# Side-chain replacements in a minibinder against an actinomycete carrier domain

The target was a carrier domain-containing protein from Actinomycetes, and the sequence used may represent just one domain of it.

Target sequence: MTTRTSGQAALAAALRGWLTARLALYLDRPEASLDDRTPLVAYGMDSVTALSLCGDLEDEHGLIVDPNLVWDHPTIADIVDHLTPRLTTRGTDPDR

The site was mostly helical. It combined the hydrophobic side chains of Tyr26, Val48, Leu51 and the loop residue Pro67 with the small residues Ser47, Thr49, Ser52, Cys54 and Gly55. Its charges came from Arg22 and an acidic run of Asp56, Glu58, Asp59 and Glu60.

The binder, 87 residues long, faced this site mainly with its β-strands.

Starting sequence: SEEEELKELLERLKERYGDNVQWFVLKEGDKYKVAIIIRREKDGKILYILVTFKDGKARLKQLGDEGVDKPNMTLEEVYEYIERRMQ

Co-folded model of the target and the binder:
């Protein structure tokens, strides 16, 4: 049974939850109003709020990202798909 | 107040750099997180600067510039850092 689902799915779900909460704060919107397939610019995301996200990704997840993250990966789903493999490299969990 | 100090920094940047600077401020608990994007006119380079301000002290990081993570700055020192990089 090969499943990328148990460990990777849990990391993706946690990242999605964290990301949705952060974006809700930056955009001053309820979390429930953020659809994971809608481009973030449609919610008012701009260069400076994208920079805030990049900073928080580094500070809270250790992910150093390009300032173009949101333009290259314009939805919540796209960002999660892009970043989850970077969290799931084998043997890189610092608490294990 | 810390809000007034931060407002003074941002107004000073706007006075100096005009439409070349923009920012976003988020207050989270007892700290202010500030994202600053500023365009250097001489070569068009864009500086991506992150400032966290709490308890009278700032931490400055510059995205895309390895090793720039400067804790324990005053806001005047933040302004001076930006001015040097804009030269």
């Amino acid at each position: 049974m090969t499943t990328r689902t148990s460990g990777q799915a849990a990391l993706a779900a946690a990242l999605r939850g964290w990301l949705t909460a952060r974006l809700a704060l930056y955009l001053d919107r309820p979390e429930a109003s953020l659809d994971d397939r809608t481009p973030l610019v449609a919610y008012g995301m701009d260069s400076v709020t994208a920079l805030s996200l990049c900073g928080d990704l580094e500070d809270e997840h250790g992910l150093i990202v390009d300032p173009n993250l949101v333009w290259d990966h314009p939805t919540i789903a796209d960002i999660v798909d892009h970043l989850t493999p970077r969290l799931t490299t084998r043997g890189t969990d610092p608490d294990r | 107040s810390e809000e007034e100090e931060l407002k003074e920094l941002l107004e000073r940047l706007k006075e100096r750099y005009g439409d070349n600077v923009q920012w976003f401020v988020l207050k989270e608990g007892d700290k202010y997180k500030v994202a600053i994007i500023i365009r250097r006119e001489k070569d068009g380079k864009i500086l991506y600067i992150l400032v966290t301000f709490k308890d009278g002290k700032a931490r400055l990081k510059q995205l895309g510039d390895e090793g720039v993570d400067k804790p324990n700055m005053t806001l005047e020192e933040v302004y001076e850092y930006i001015e040097r990089r804009m030269q």

No experiment stands behind the structures or binding outcomes described here; all are computed predictions. Each trial made replacements in the current lead, the best binder up to that point, and was compared with it.

## Trial 1: phenylalanine 24 to leucine

Phe24, on the binder's first strand, lay against target Tyr26, Val48, Thr49 and Ser52. The replacement left predicted affinity about the same, and the current lead was retained. Of those partners, leucine reached only Val48, suggesting that the ring's wider coverage was dispensable in this setting.

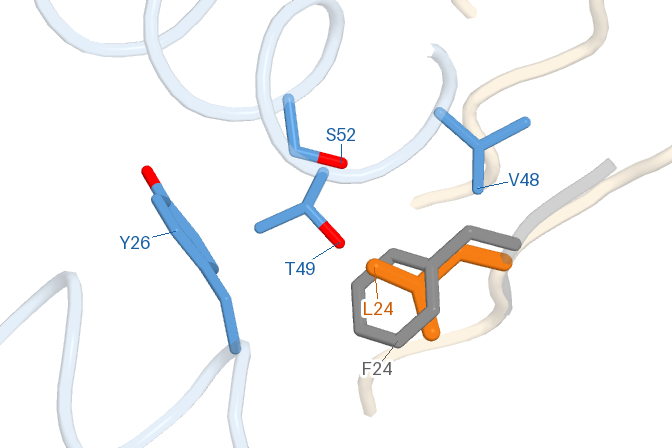
Phenylalanine 24 to leucine, with the old side chain gray, the new one orange, and target Tyr26, Val48, Thr49 and Ser52 blue. These views use one predicted model apiece and draw its polar contacts as dashes; only those that persist from model to model count as bonds in the text.

## Trial 2: lysine 33 to threonine and isoleucine 36 to leucine

On the binder's second strand, Lys33 formed a salt bridge with target Asp56 while lying near the like-charged Arg22, and Ile36 grazed target Leu51. Computed against the target, the variant placed far below the current lead. No reliable binding pose emerged. Losing the salt bridge was a plausible cause, although neither replacement was tested alone.

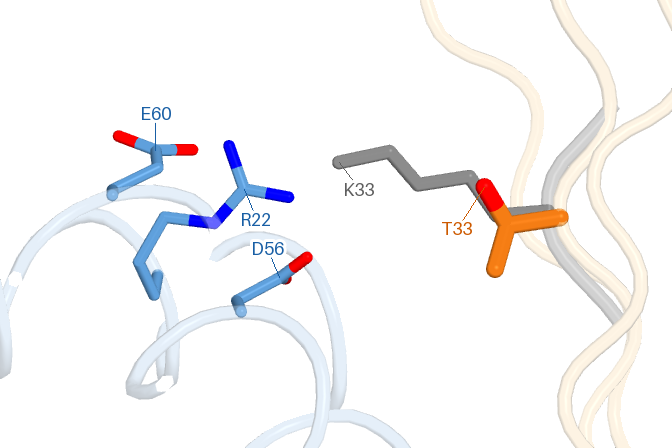
Lysine 33 to threonine, overlaid on the earlier pose beside target Arg22, Asp56 and Glu60.

## Trial 3: isoleucine 36 to methionine and isoleucine 37 to phenylalanine

Binder Ile36 only brushed target Leu51, whereas its neighbor Ile37 nestled against target Ser47, Val48 and Leu51. Introducing the pair greatly decreased predicted affinity. The binder could not be placed with confidence, perhaps because an aromatic ring needed more room than position 37 offered.

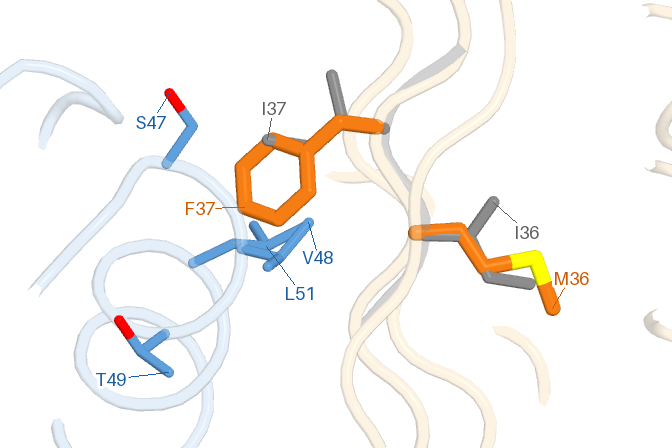
Isoleucine 36 to methionine and isoleucine 37 to phenylalanine, overlaid on the earlier pose near target Ser47, Val48 and Leu51.

## Trial 4: tyrosine 48 to valine

Tyr48, on the binder's third strand, rested on target Leu51 and Pro67. The effect of this single replacement was a steep fall in predicted affinity. The complex became uncertain, probably because valine was too short to span the helix and loop as the ring had.

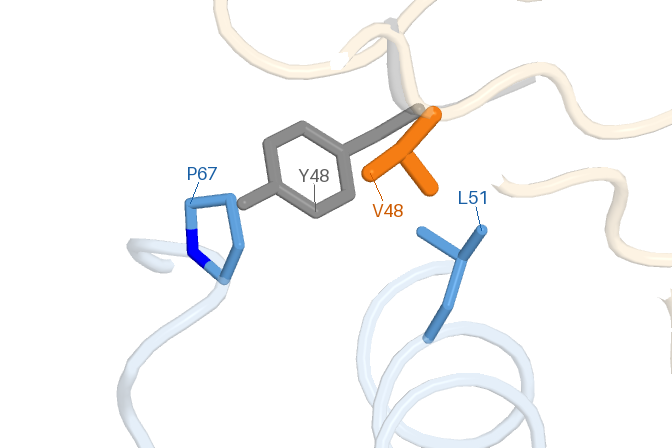
Tyrosine 48 to valine, overlaid on the earlier pose with target Leu51 and Pro67.

## Trial 5: phenylalanine 24 to leucine and leucine 50 to valine

Binder Phe24 covered the patch around target Val48, and Leu50, on the third strand, met target Leu51 and Gly55. The prediction put this pair below the current lead, without a dependable pose. Since Leu24 alone had been tolerated, the likely fault was the shortening at position 50, by itself or in combination.

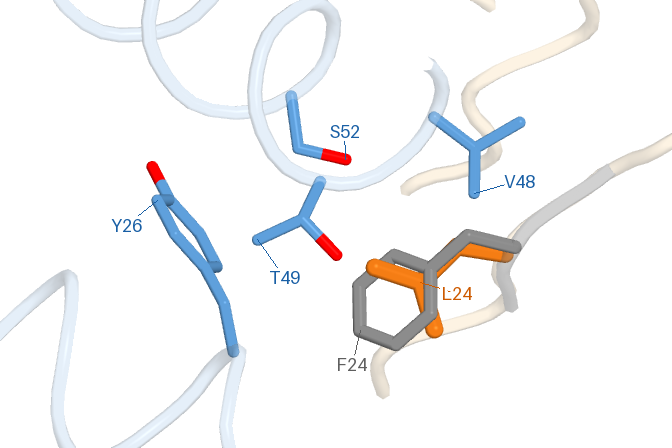
Phenylalanine 24 to leucine, facing target Tyr26, Val48, Thr49 and Ser52.

## Trial 6: isoleucine 49 to methionine and leucine 50 to phenylalanine

Binder Ile49 scarcely reached target Leu51, while binder Leu50 contacted both that residue and target Gly55. Making these replacements decreased modelled affinity. Met49 stayed marginal, and Phe50 kept target Gly55 but lost Leu51, a forfeited hydrophobic contact that may account for the decline.

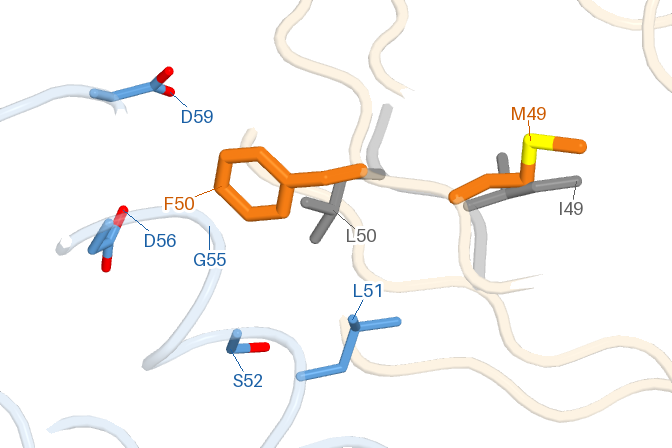
Isoleucine 49 to methionine and leucine 50 to phenylalanine, near target Leu51 and Gly55.

## Trial 7: isoleucine 37 to valine and isoleucine 46 to leucine

Binder Ile37 sat against target Ser47, Val48 and Leu51; Ile46, on the binder's third strand, had no persistent target contact. Together the replacements raised predicted affinity greatly, and both passed into the current lead.

Val37 kept the same partners and Leu46 acquired none, so the contacts did not explain the gain. A smaller residue at 37 may have eased the fit, or Leu46 may have acted through the binder's fold.

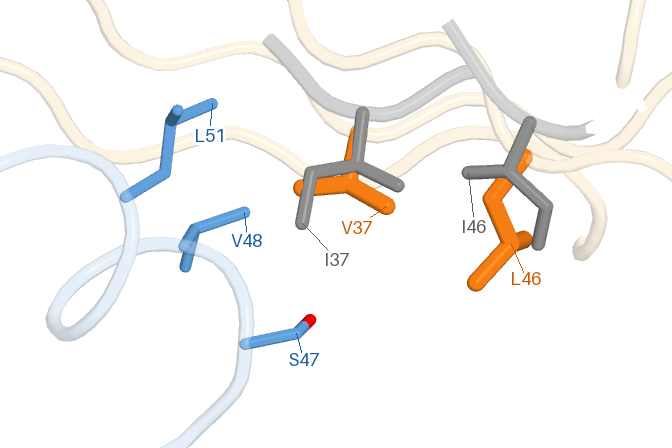
Isoleucine 37 to valine and isoleucine 46 to leucine, with target Ser47, Val48 and Leu51.

## Trial 8: phenylalanine 24 to isoleucine and valine 37 to phenylalanine

Binder Phe24 and Val37 covered adjoining patches that shared target Val48. The variant's computed binding ranked far below that of the current lead, and its pose was unresolved. As in trial 3, crowding by a ring at 37 was a reasonable inference, though a second replacement again clouded the attribution.

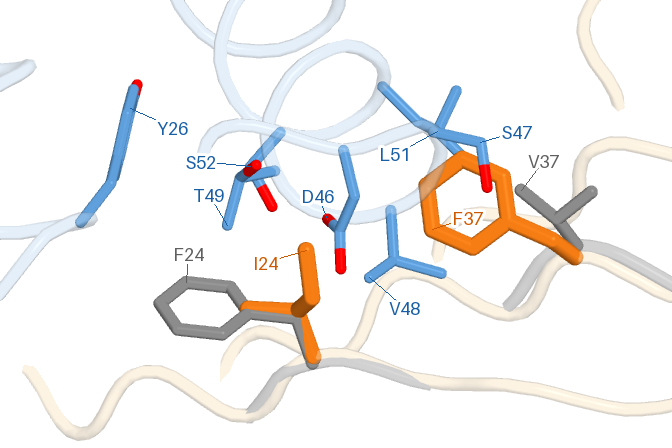
Phenylalanine 24 to isoleucine and valine 37 to phenylalanine, overlaid on the earlier pose around target Tyr26, Ser47, Val48 and Leu51.

## Trial 9: valine 37 to threonine and leucine 50 to tryptophan

Binder Val37 touched target Ser47, Val48 and Leu51, while binder Leu50 now touched only Leu51. Introducing the pair greatly increased predicted affinity, and the variant became the current lead.

Thr37 gave up target Leu51 but hydrogen-bonded to Ser47. Trp50 also left Leu51, lying across target Ser52, Gly55 and Asp56 and hydrogen-bonding to Asp59. Glycine leaves an open patch on a helix, which probably suited a flat indole able to offer its NH to a nearby carboxylate. Elsewhere, binder Lys33 gained a salt bridge to target Glu60, although binder Glu28 came near the like-charged target Asp56. This trial alone could not apportion the credit.

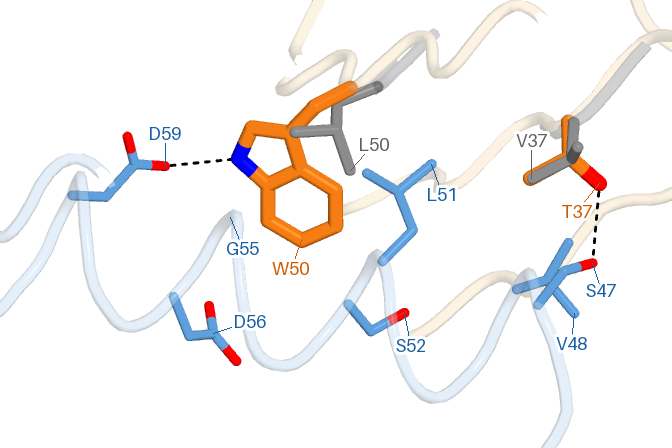
Valine 37 to threonine and leucine 50 to tryptophan, with target Ser47, Val48, Ser52, Gly55, Asp56 and Asp59.

## Trial 10: tryptophan 50 to leucine and tyrosine 79 to phenylalanine

Binder Trp50 stretched from target Ser52 to Asp59; Tyr79, in the binder's second helix, made no lasting target contact. The result was a large drop in expected affinity. Leu50 reached only target Leu51, and the salt bridge to target Glu60 disappeared. Loss of the indole was the likelier cause, since Phe79 remained outside the interface.

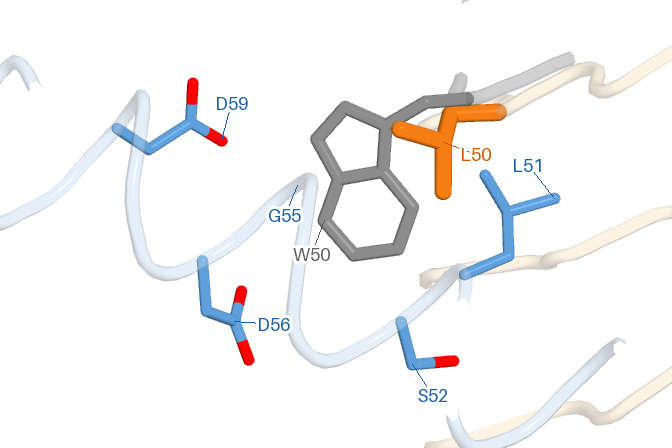
Tryptophan 50 to leucine, beside target Leu51, Ser52, Gly55, Asp56 and Asp59.

## Trial 11: phenylalanine 24 to lysine and tryptophan 50 to leucine

Binder Phe24 contacted target Tyr26, Val48 and Thr49, and Trp50 covered the patch around target Gly55. Modelling placed the pair below the current lead. Leu50 again retreated to target Leu51, while Lys24 touched target Val48 and hydrogen-bonded to the backbone of Tyr26. That bond may have softened the loss relative to trial 10, although the variants also differed at position 79.

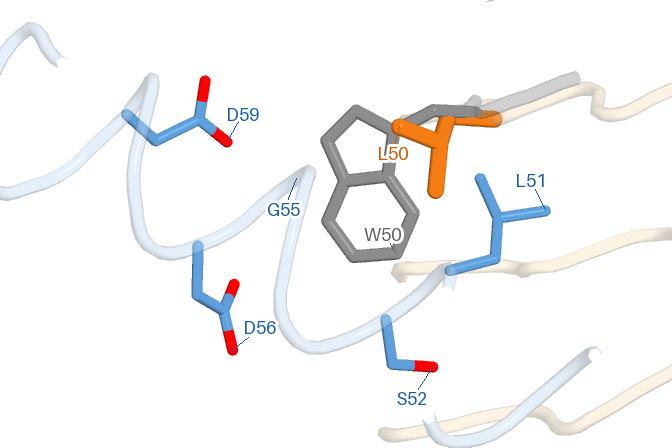
Tryptophan 50 to leucine, opposite target Leu51, Gly55 and Asp59.

## Trial 12: threonine 37 to valine

Binder Thr37 contacted target Ser47 and Val48, with a hydrogen bond to the serine. Restoring valine increased predicted affinity, and it was carried into the current lead. Val37 surrendered the hydrogen bond and recovered target Leu51, suggesting that nonpolar packing was worth more here. The design now differed from that of trial 7 only by Trp50, which tied the gain in trial 9 to tryptophan.

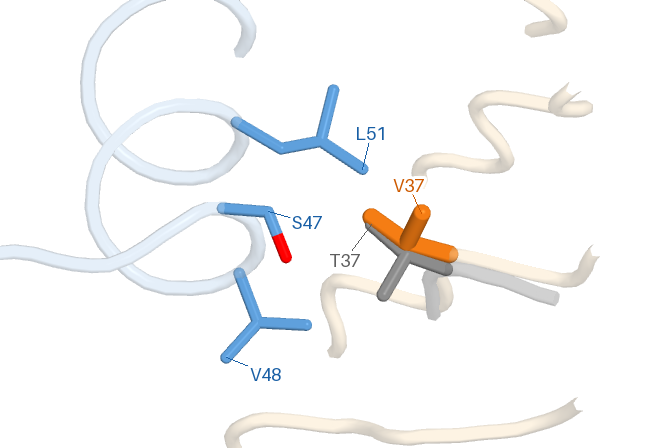
Threonine 37 to valine, against target Ser47, Val48 and Leu51.

## Trial 13: alanine 35 to methionine and leucine 63 to phenylalanine

Ala35, on the binder's second strand, fitted against target Val48, Leu51 and Ser52. Leu63, in a binder loop, met target Leu51 and Cys54. Enlarging both sharply lowered predicted affinity and left no trustworthy pose. Methionine may have held the strand away from the helix, but Phe63 could also have contributed.

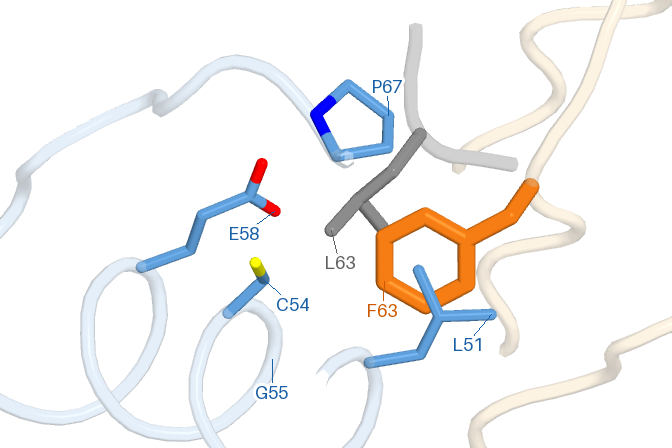
Leucine 63 to phenylalanine, near target Leu51, Cys54 and Pro67.

## Trial 14: tyrosine 48 to tryptophan

Binder Tyr48 bridged target Leu51 and Pro67. The tryptophan variant was computed to rank below the current lead. It kept both partners and added target Ser47, so the contacts gave no clear reason for the loss.

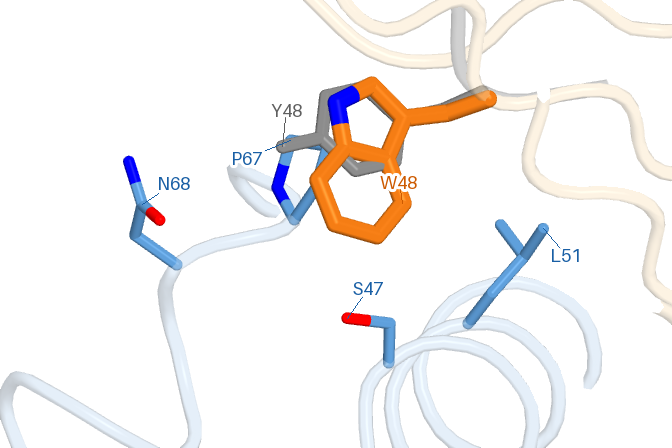
Tyrosine 48 to tryptophan, among target Ser47, Leu51, Pro67 and Asn68.

## Trial 15: tryptophan 50 to lysine and threonine 52 to histidine

On the binder's third strand, Trp50 lay over target Gly55 and bonded to Asp59, which binder Thr52 only skimmed. Introducing the pair greatly decreased expected affinity, and no convincing complex was obtained. A positive charge near the acidic run apparently could not substitute for the indole, though histidine's share was unknown.

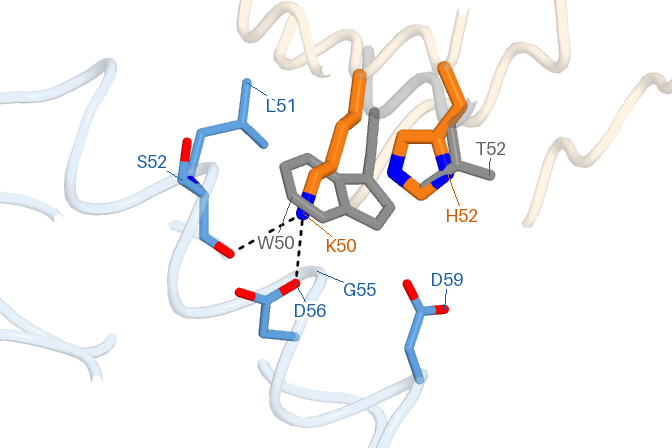
Tryptophan 50 to lysine and threonine 52 to histidine, near target Gly55, Asp56 and Asp59.

## Trial 16: alanine 35 to leucine

The methyl group of binder Ala35 sat among target Val48, Leu51 and Ser52. Leucine by itself cut predicted affinity severely. The binding arrangement became doubtful, consistent with surfaces too close to admit a larger side chain, as trial 13 had suggested.

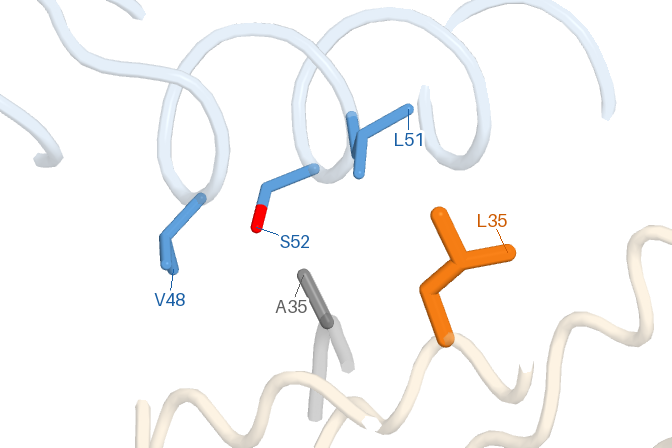
Alanine 35 to leucine, facing target Val48, Leu51 and Ser52.

## Trial 17: lysine 61 to tyrosine

Lys61, on the binder's fourth strand, formed salt bridges with target Glu58 and Asp59. The prediction placed tyrosine far below the current lead, with no settled pose. The neutral ring presumably could not make up for the lost charge pairing.

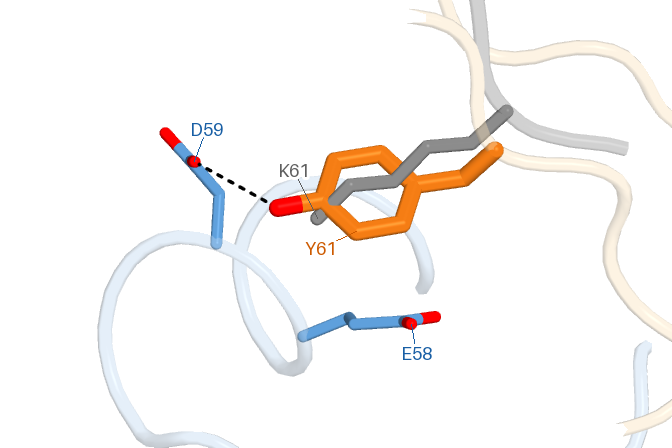
Lysine 61 to tyrosine, beside target Glu58 and Asp59.

## Trial 18: lysine 33 to alanine and tryptophan 50 to arginine

Binder Lys33 paired with target Asp56 and Glu60, while binder Trp50 engaged target Ser52, Gly55, Asp56 and Asp59. Replacing both greatly decreased modelled affinity and left the binder's placement uncertain. The effects were inseparable, but arginine seemingly could not offset the combined loss of salt bridges and ring packing.

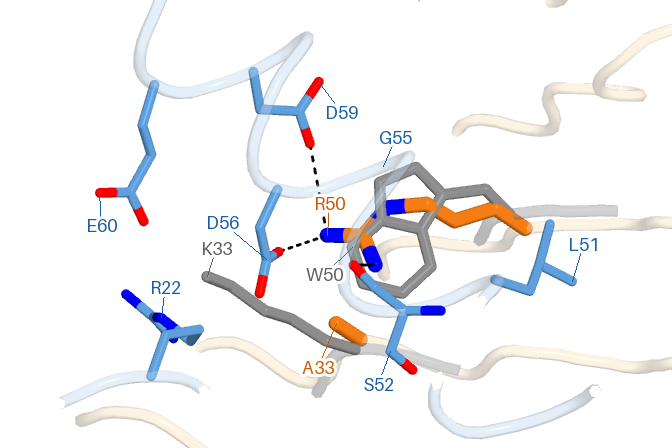
Lysine 33 to alanine and tryptophan 50 to arginine, with target Arg22, Gly55, Asp56, Asp59 and Glu60.

## Trial 19: glutamine 22 to asparagine and leucine 63 to phenylalanine

Gln22, on the binder's first strand, hydrogen-bonded to target Ser47 and touched Val48; binder Leu63 rested on target Leu51 and Cys54. The pair brought a large reduction in predicted affinity.

The shorter Asn22 lost the hydrogen bond, while Phe63 added target Pro67. Binder Trp50 lost contact with target Asp56, binder Lys61 lost its bridge to target Asp59, and binder Asp69 approached the like-charged target Glu58. Either replacement may therefore have shifted the wider interface.

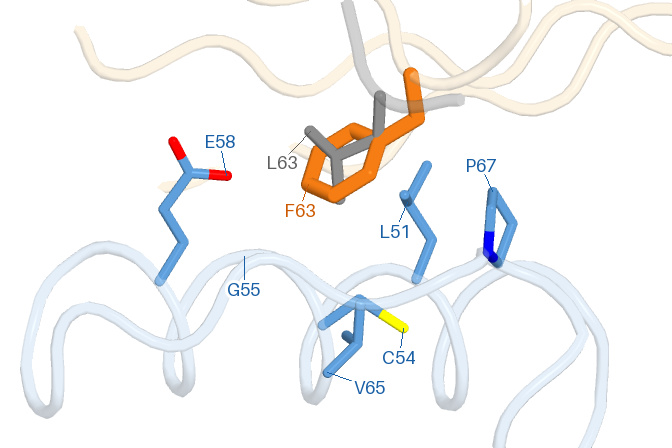
Leucine 63 to phenylalanine, among target Leu51, Cys54, Glu58 and Pro67.

## The final design and the target's preferences

The best design was that of trial 12, which differed from the start by Val37, Leu46 and Trp50. It was predicted to bind far better than the starting binder, through a confidently modelled interface.

Final sequence: SEEEELKELLERLKERYGDNVQWFVLKEGDKYKVAIVIRREKDGKLLYIWVTFKDGKARLKQLGDEGVDKPNMTLEEVYEYIERRMQ

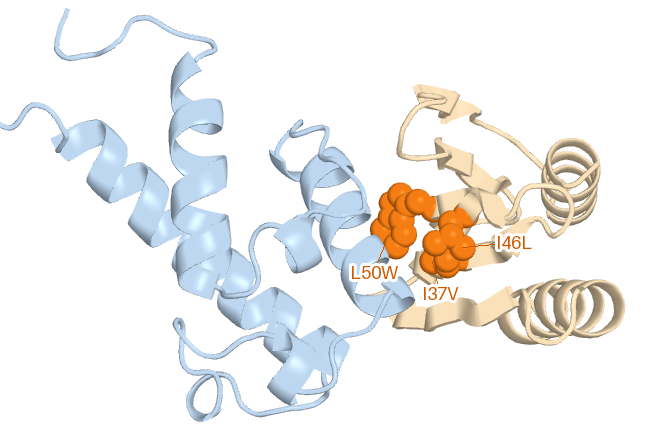
The final complex, with the target pale blue, the binder pale orange and the side chains that differ from the start as orange spheres.

Opposite target Val48 and Leu51, the predictions favored small nonpolar binder residues: alanine at 35 and valine at 37. Aromatic rings suited the third strand, with tyrosine at 48 spanning target Leu51 and Pro67, and tryptophan at 50 covering target Gly55 while bonding to Asp59. Binder position 24 accepted phenylalanine or, in the starting design, leucine.

Along the target's acidic run, the predictions favored binder lysines at 61 and, on evidence from paired replacements only, at 33. Support for binder Gln22, Leu46 and Leu63 was likewise indirect. The predictions disfavored bulk at 35 and probably at 37, valine or tryptophan at 48, and every variant that gave up Trp50 or either lysine.